The target was a putative YigZ family protein from bacteria, and the binder was a nanobody (VHH) of 119 residues.

Target sequence: MSDTYKTITSKIGQGTYTEKRSKFLSFCHHVSSQEQVKELLTTYRKKYYDARHICYAYVLGAERLIFRANDDGEPGSTAGKPILGQINKYELTDILVIVVRYYGGINLGTGGLMTAYRTAAEAGIENSEKVEQIVEETTERLFPYERINDVMRVVKEMSSRVISLEYGESCRIILSVRKSKIKELRHRLDKVLIKANP

Starting nanobody: QVKLEESGGGLVQAGRSLRLSCAASEHISDDTDMGWFRQAPGKERESVAVINIGLDFTSYADSVKGRFTISRDNAKKTLYLQMNSLKPEDTAVYYCAAGDWARGEIDSWGQGTQVTVSS

Modelled complex:
């Protein structure tokens, strides 16, 4: 249960909202790091250089502990907060939602802005392809060659993935498995290797 | 410059509750992230819970989700962590923090308060 999280695919989800001639264009991107966010924001500022505002919010990580919202010159909490609220409504992470605004000459007021950014973000997220991902963790072991069959049996039985396996004076393996199984994997590896090291 | 001081730690039996408090020396902006970290012996410090009241945002580490509740009282300049259904695995030094979680830049740390959960 706690080793999954919800995100979107690399397919860009897009939405639009129009109110009093202002146009709000939303773009939902899968991101896995702040560097990816920074690169995308730079790209959008270049592409939409003539937009009045380029507002955004993002959440990163399976535990959703990394987040940010930005109003890009809109009145405080009128853009970034509504966008972040939509990300939270769908319980998404590893997502950046950008909303580009072209001003139409008529003020929307604070409530109108909040509604517009919320609605545009919602449309983009609804058009995004959602997926559930598994959180994986890694573990490393060094062991003698005579234990390779025992180790590989554990790897298979735990449905773990071999990241690397190196052969030298001893074997070195790096394994990945879903987080909910990492403690069991470590325990079973220890059991077969403790017997090898009396 | 903001000083954070934790209180409320101690020894508690598994299954019981404890509330941690973190007093700030001055008002902290609604837009500043505040939260709790913990560090068990021999392990790295980990984020436990975060709150940003300006953004109406909270989140929790998976290991405490559903058991712990973070809250902030601006009038009292105090951050709280309500810890219910405590487990031996929750044993750690708990640190109050304020800063920018997205950038990993913590401007202020408390001194820490020990929480020990006995079976």
């Amino acid at each position: 249960m706690s080793d999954t999280y919800k995100t979107i695919t690399s397919k860009i989800g897009q939405g639009t909202y129009t109110e009093k001639r202002s146009k709000f264009l939303s773009f939902c991107h899968h991101v896995s790091s702040q560097e990816q966010v920074k690169e995308l924001l730079t790209t959008y500022r270049k592409k939409y250089y003539d937009a009045r505002h380029i507002c955004y919010a993002y959440v990163l990580g399976a535990e959703r502990l990394i987040f940010r919202a930005n109003d890009d010159g809109e009145p405080g909490s009128t853009a970034g907060k509504p966008i972040l609220g939509q990300i939270n409504k769908y319980e998404l992470t590893d997502i950046l939602v950008i909303v580009v605004r072209y001003y139409g000459g008529i003020n929307l007021g604070t409530g109108g802005l909040m509604t517009a950014y919320r609605t545009a973000a919602e449309a983009g997220i609804e058009n995004s392809e959602k997926v559930e991902q598994i959180v994986e963790e890694t573990t490393e072991r060094l062991f003698p060659y005579e234990r390779i069959n025992d180790v590989m049996r554990v790897v298979k039985e735990m449905s773990s993935r071999v990241i690397s396996l190196e052969y030298g004076e001893s074997c070195r393996i790096i394994l990945s498995v879903r987080k909910s199984k990492i403690k069991e994997l470590r325990h079973r590896l220890d059991k077969v290797l403790i017997k090898a090291n009396p | 410059q903001v000083k954070l001081e934790e209180s409320g730690g101690g020894l508690v039996q598994a299954g019981r509750s404890l509330r941690l408090s973190c007093a700030a020396s001055e008002h902290i902006s609604d837009d500043t992230d505040m939260g709790w970290f913990r560090q068990a012996p021999g392990k790295e410090r980990e984020s436990v819970a975060v709150i940003n009241i300006g953004l109406d945002f909270t989140s929790y580490a998976d290991s405490v989700k559903g058991r712990f509740t973070i809250s902030r009282d601006n009038a009292k300049k105090t951050l709280y962590l309500q810890m219910n259904s405590l487990k031996p695995e929750d044993t750690a030094v708990y640190y109050c923090a304020a800063g920018d979680w997205a950038r990993g830049e913590i401007d202020s740390w408390g001194q820490g308060t020990q929480v020990t959960v006995s079976s």

The site on the target combined a strand carrying F67, R68 and A69, the preceding loop from E63 to L65, and helical surfaces around Q34 and from K81 to N88. Numbering is sequential along each chain, not by an antibody scheme. All structures and changes in binding were computed, and none was checked by experiment. Each variant was made from, and compared with, the best design so far, the incumbent. Swapped positions always belong to the binder, and the residues they touched to the target.

The first variant changed L to F at position 55 and F to L at position 57, both in CDR2. L55 had packed against F67, A69, K81 and L84, and F57 against F67, L84 and N88. The result was a large predicted loss, with no reliable pose. Both sites remained hydrophobic, suggesting that shape mattered too.

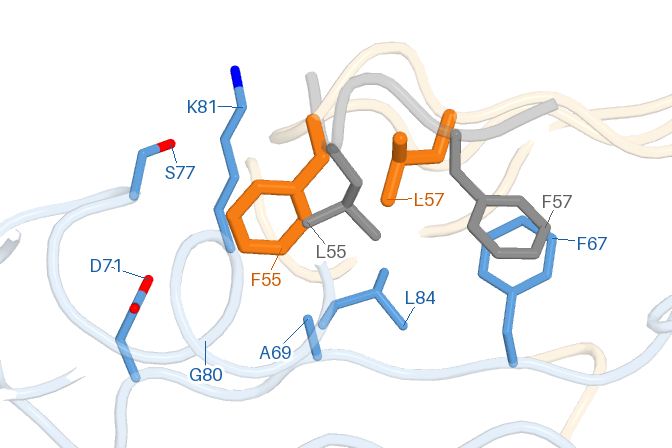
L to F at 55 and F to L at 57 near target F67, K81 and L84, with old side chains gray, new ones orange and target residues blue. Here and below, any dashes link polar atoms that lie close in one sampled model; the text goes by what most predictions agree on, which may be fewer bonds.

Next came D to N at position 33 in CDR1, which lay against F67, and D to S at position 100 in CDR3, which formed a salt bridge with R68. This variant ranked higher and became the incumbent. N33 stayed on F67, while S100 made a backbone hydrogen bond with R68. Elsewhere, binder F57 reached target V59, binder D62 formed a salt bridge with K179, and binder W101 made a backbone hydrogen bond with Q34. Shedding two charges may have helped the loops settle, but neither swap could be credited alone.

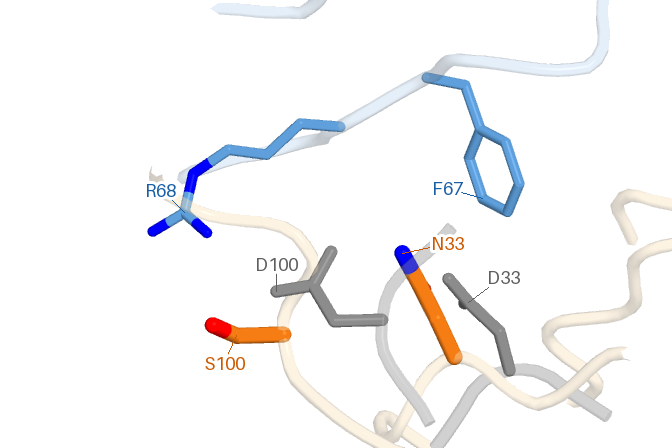
D to N at 33 and D to S at 100, with target F67 and R68.

S to T at position 59 altered a CDR2 serine that hydrogen-bonded to the backbone of E63 and R64 and rested on R64. The swap was predicted to be highly damaging, and the complex could not be modelled with confidence. Threonine keeps the hydroxyl, so its extra methyl group probably lacked room.

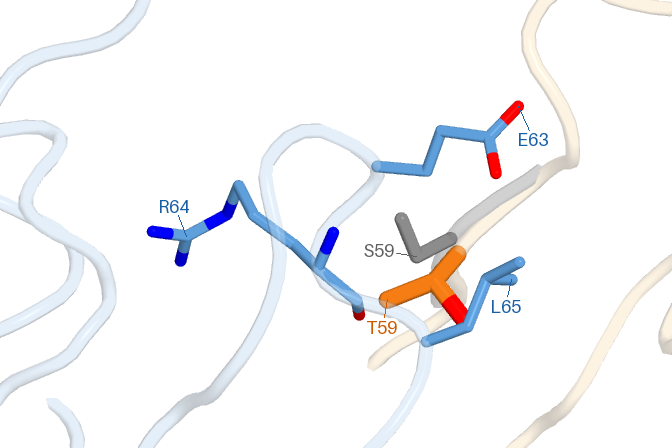
S to T at 59, overlaid beside target E63, R64 and L65.

The same serine, against E63 and R64, was then changed from S to W at position 59. This design ranked far lower and had no dependable pose. A large ring without the hydroxyl presumably fitted poorly so near the target's backbone.

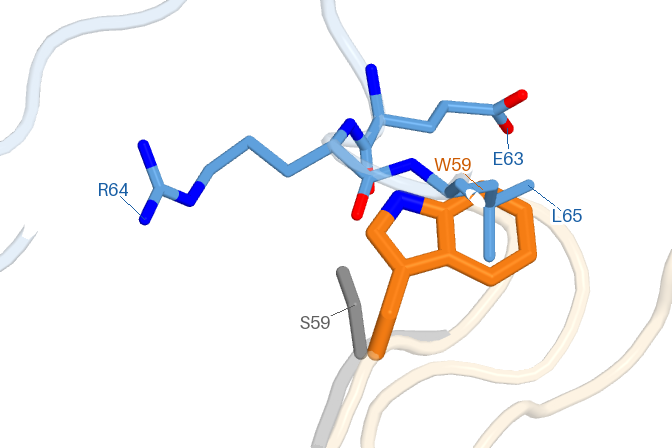
S to W at 59, overlaid beside target E63, R64 and L65.

G to K at position 54 added a side chain where the binder's backbone hydrogen-bonded to K81. A predicted loss followed. That bond survived, but binder S59 no longer packed on R64. A positive charge near K81, or the loss of glycine's flexibility, may have disturbed CDR2.

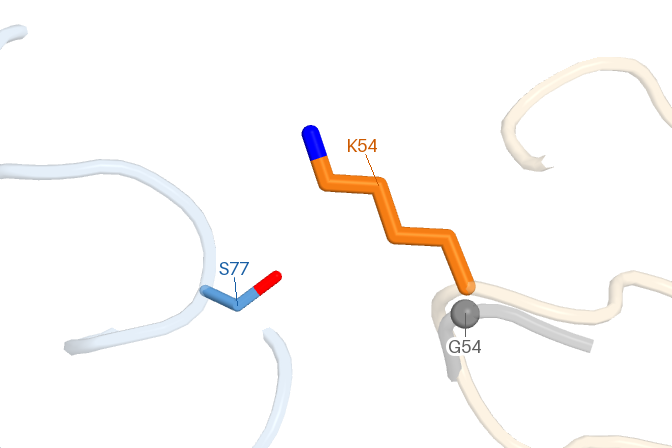
G to K at 54, with target S77.

Another variant paired S to W at position 59, beside E63 and R64, with A to Y at position 102, which by then lay on R68. It was predicted to be very damaging and yielded no trustworthy pose. W59 had done the same alone, so the tyrosine's effect remained unknown.

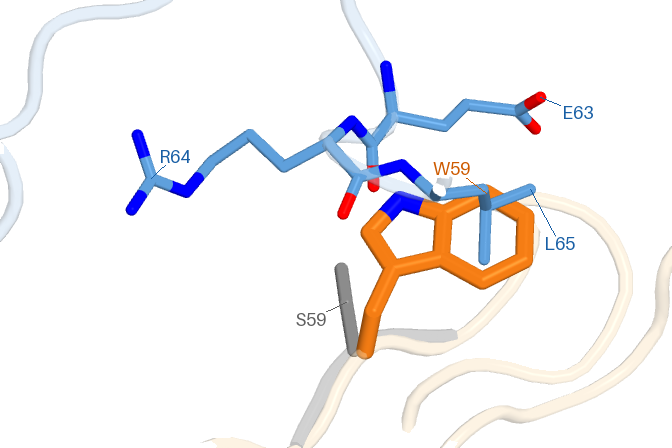
S to W at 59, overlaid near target E63, R64 and L65.

F to Y at position 57 put a hydroxyl on the ring that contacted the target's V59, F67, L84 and N88. This brought a predicted gain, and the variant took over as incumbent. Y57 gave up V59 but kept the other contacts and hydrogen-bonded to the backbone of R64. The hydroxyl likely added a polar anchor while the ring went on covering the hydrophobic patch.

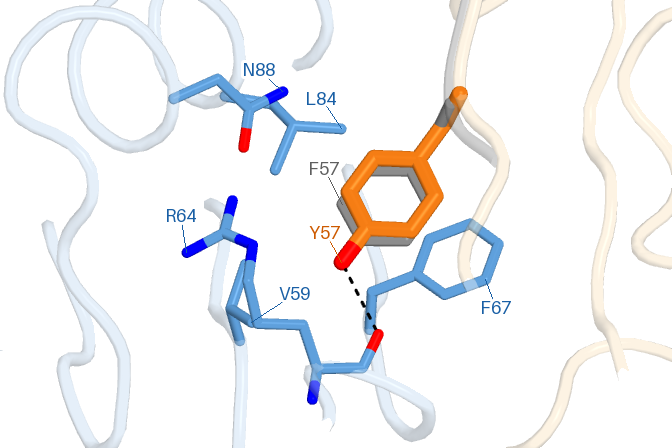
F to Y at 57, among target V59, R64, F67, L84 and N88.

I to V at position 51 was combined with N to F at position 52. I51 had only grazed F67, whereas N52 packed against it. The pair ranked much lower, with no credible placement on the target. A new ring may have crowded F67, though the swaps were not separated.

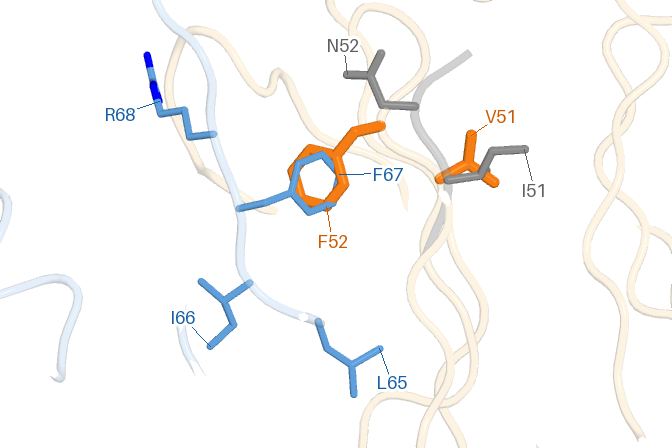
I to V at 51 and N to F at 52, overlaid along target L65 to R68.

S to T at position 100 concerned a serine now in only marginal contact with R68. The predicted loss was large. The binder shifted, leaving T100 brushing N149. The old contact hardly explained this, though a branched side chain may have reshaped CDR3.

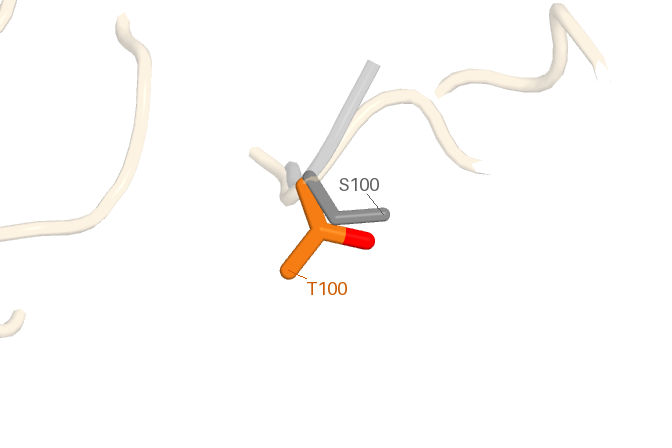
S to T at 100, with the two binders superimposed and no target residue close enough to draw.

R to I at position 103 replaced a CDR3 arginine that scarcely reached K38. The swap was predicted to be advantageous and was carried into a new incumbent. I103 packed against Q34, E35 and K38. Isoleucine probably suited the aliphatic portions of these helical side chains, and it removed a positive charge near K38.

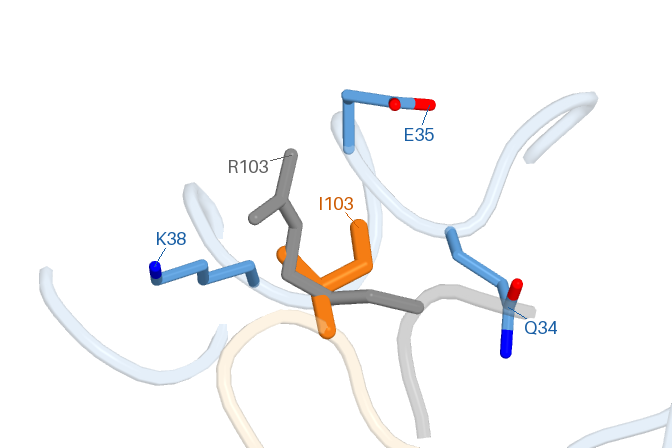
R to I at 103, with target Q34, E35 and K38.

V to A at position 50 and L to G at position 55 trimmed one side chain lying on L65 and F67 and removed another lying on F67, A69, K81 and L84. The variant ranked far below the incumbent. It adopted a different pose, with A50 just touching I194 and the G55 backbone hydrogen-bonded to H187. Too little hydrophobic surface apparently remained to hold the original site.

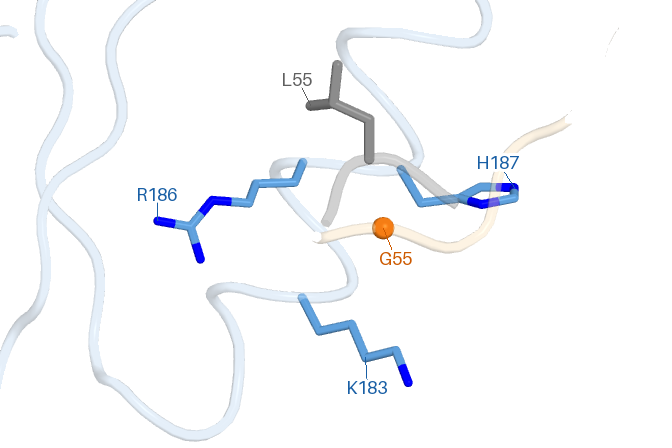
L to G at 55, with the binders superimposed near target K183, R186 and H187.

Y to F at position 57 removed the hydroxyl from the residue bonded to the R64 backbone and packed on F67, L84 and N88. The reversal produced a predicted loss. F57 kept that packing and regained target V59, and binder S59 bonded to the R64 backbone instead. These contacts seemingly did not make up for the tyrosine's hydrogen bond.

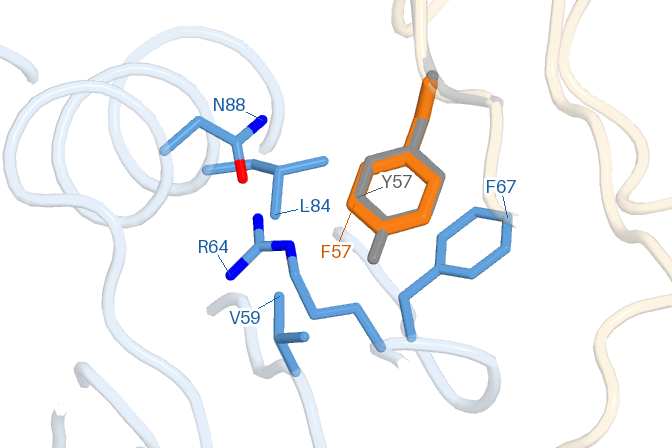
Y to F at 57, among target V59, R64, F67, L84 and N88.

S to P at position 100, at the edge of R68, was tried with I to V at position 103, which rested on Q34, E35 and K38. Together they ranked lower. P100 still skimmed R68, but V103 had no consistent contact, and binder A102 came off R68. Valine may have been too short, or proline may have bent the loop.

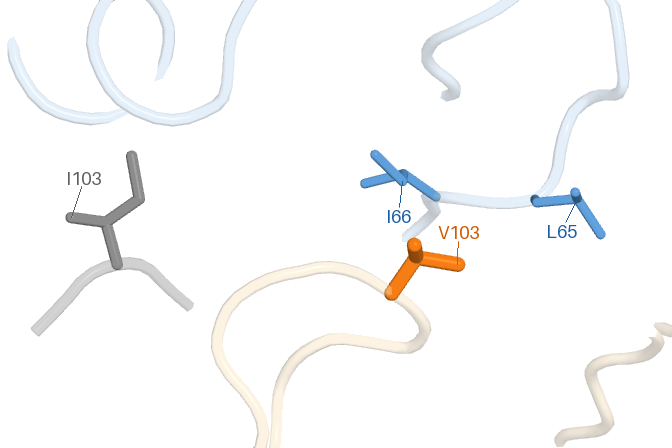
I to V at 103, with the binders superimposed and target L65 and I66 drawn.

L to A at position 55 shortened the residue on F67, A69, K81 and L84, while S to L at position 100 enlarged the one fringing R68. This combination was predicted to be severely damaging, and no convincing pose emerged. Lost packing in CDR2 and added bulk in CDR3 were both plausible causes.

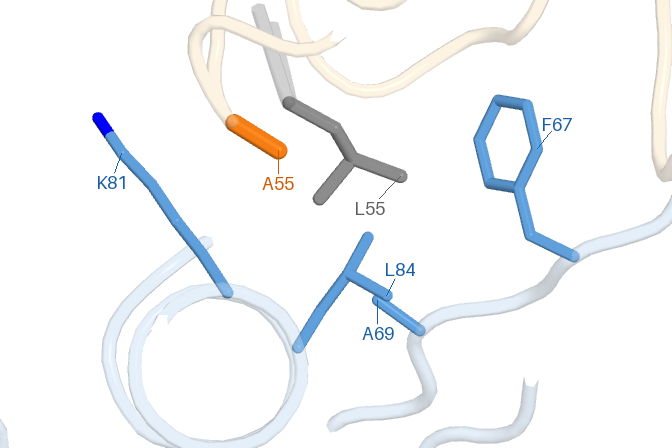
L to A at 55, with target F67, A69, K81 and L84.

L to Y at position 55 changed that leucine alone, amid the same target residues. A large predicted loss resulted. Y55 retained A69, K81 and L84 but not F67, and binder A102 lost its packing on R68. A flat ring evidently could not sit as leucine did, consistent with every other variant at this position.

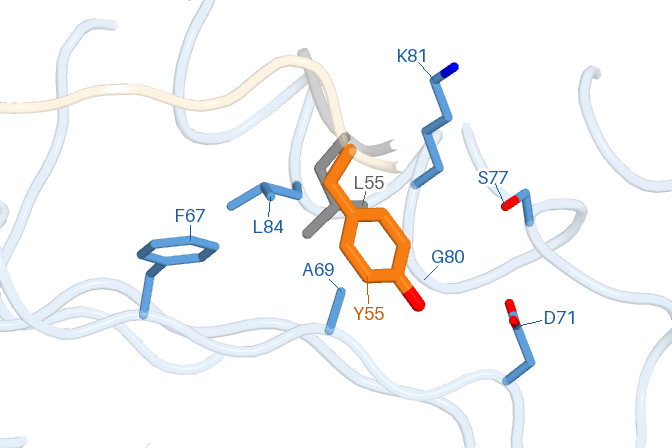
L to Y at 55, near target F67, A69, K81 and L84.

W to F at position 101 reduced the ring of a residue whose backbone hydrogen-bonded to Q34. The design ranked lower. F101 made only faint contact with Q34, and binder N33 lost a hydrogen bond it had by then formed to the F67 backbone, although binder S59 gained one to the R64 backbone. Tryptophan may have braced the binder's loops.

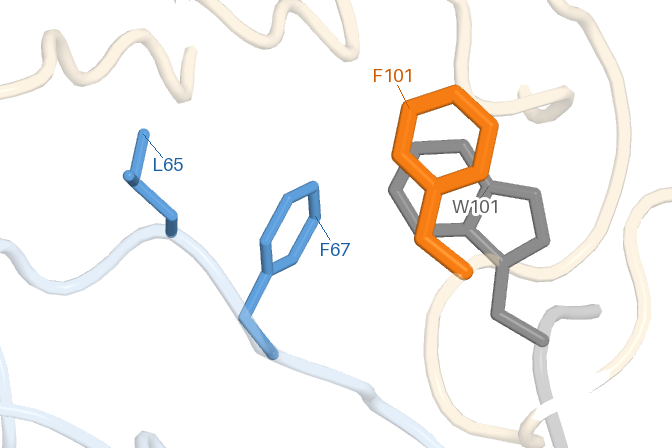
W to F at 101, with target L65 and F67.

V to W at position 50 enlarged the side chain seated on L65 and F67. It was predicted to be strongly damaging, leaving the pose unresolved. The indole was probably too big for the space valine filled.

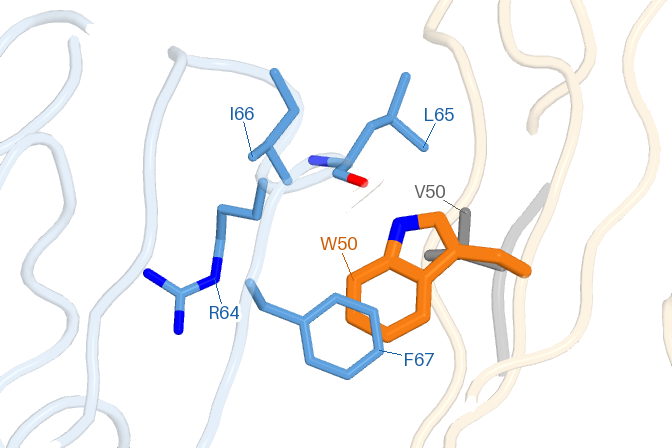
V to W at 50, overlaid along target R64 to F67.

D to T at position 31 in CDR1 accompanied S to A at position 100; the old residues had lightly touched S77 and R68, respectively. The outcome was a predicted loss. T31 remained at the margin of S77, and A100 had no lasting target contact. Such small contact changes offered little explanation.

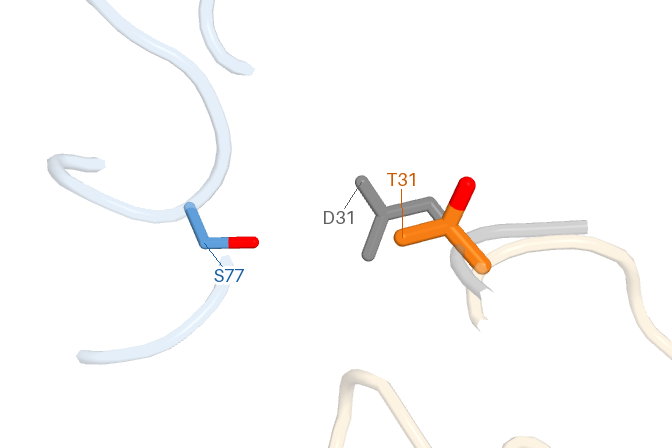
D to T at 31, with target S77.

The best design overall was the incumbent carrying N33, Y57, S100 and I103. It ranked far higher than the start, and its interface was predicted with confidence.

Final nanobody: QVKLEESGGGLVQAGRSLRLSCAASEHISDDTNMGWFRQAPGKERESVAVINIGLDYTSYADSVKGRFTISRDNAKKTLYLQMNSLKPEDTAVYYCAAGSWAIGEIDSWGQGTQVTVSS

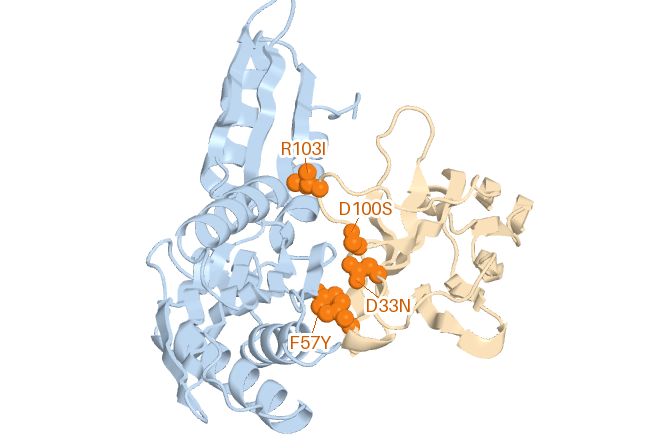
The final complex, with the target pale blue, the binder pale orange and side chains that differ from the start as orange spheres.

The predictions favored a binder that closely surrounded the target's F67, using N33, V50, N52, L55 and Y57. Position 55 suited a branched aliphatic side chain, and position 57 an aromatic ring with a hydroxyl for the R64 backbone. A small serine at 59 fitted the target's E63–R64 loop, glycine at 54 suited the approach to K81, and framework D62 paired with target K179. In CDR3, the preferred residues were serine at 100, tryptophan at 101 and isoleucine at 103, the last against the helix bearing Q34, E35 and K38. The predictions argued against extra bulk at 50 or 59, rings or truncations at 55, threonine at 100, and positive charge at 54 or 103.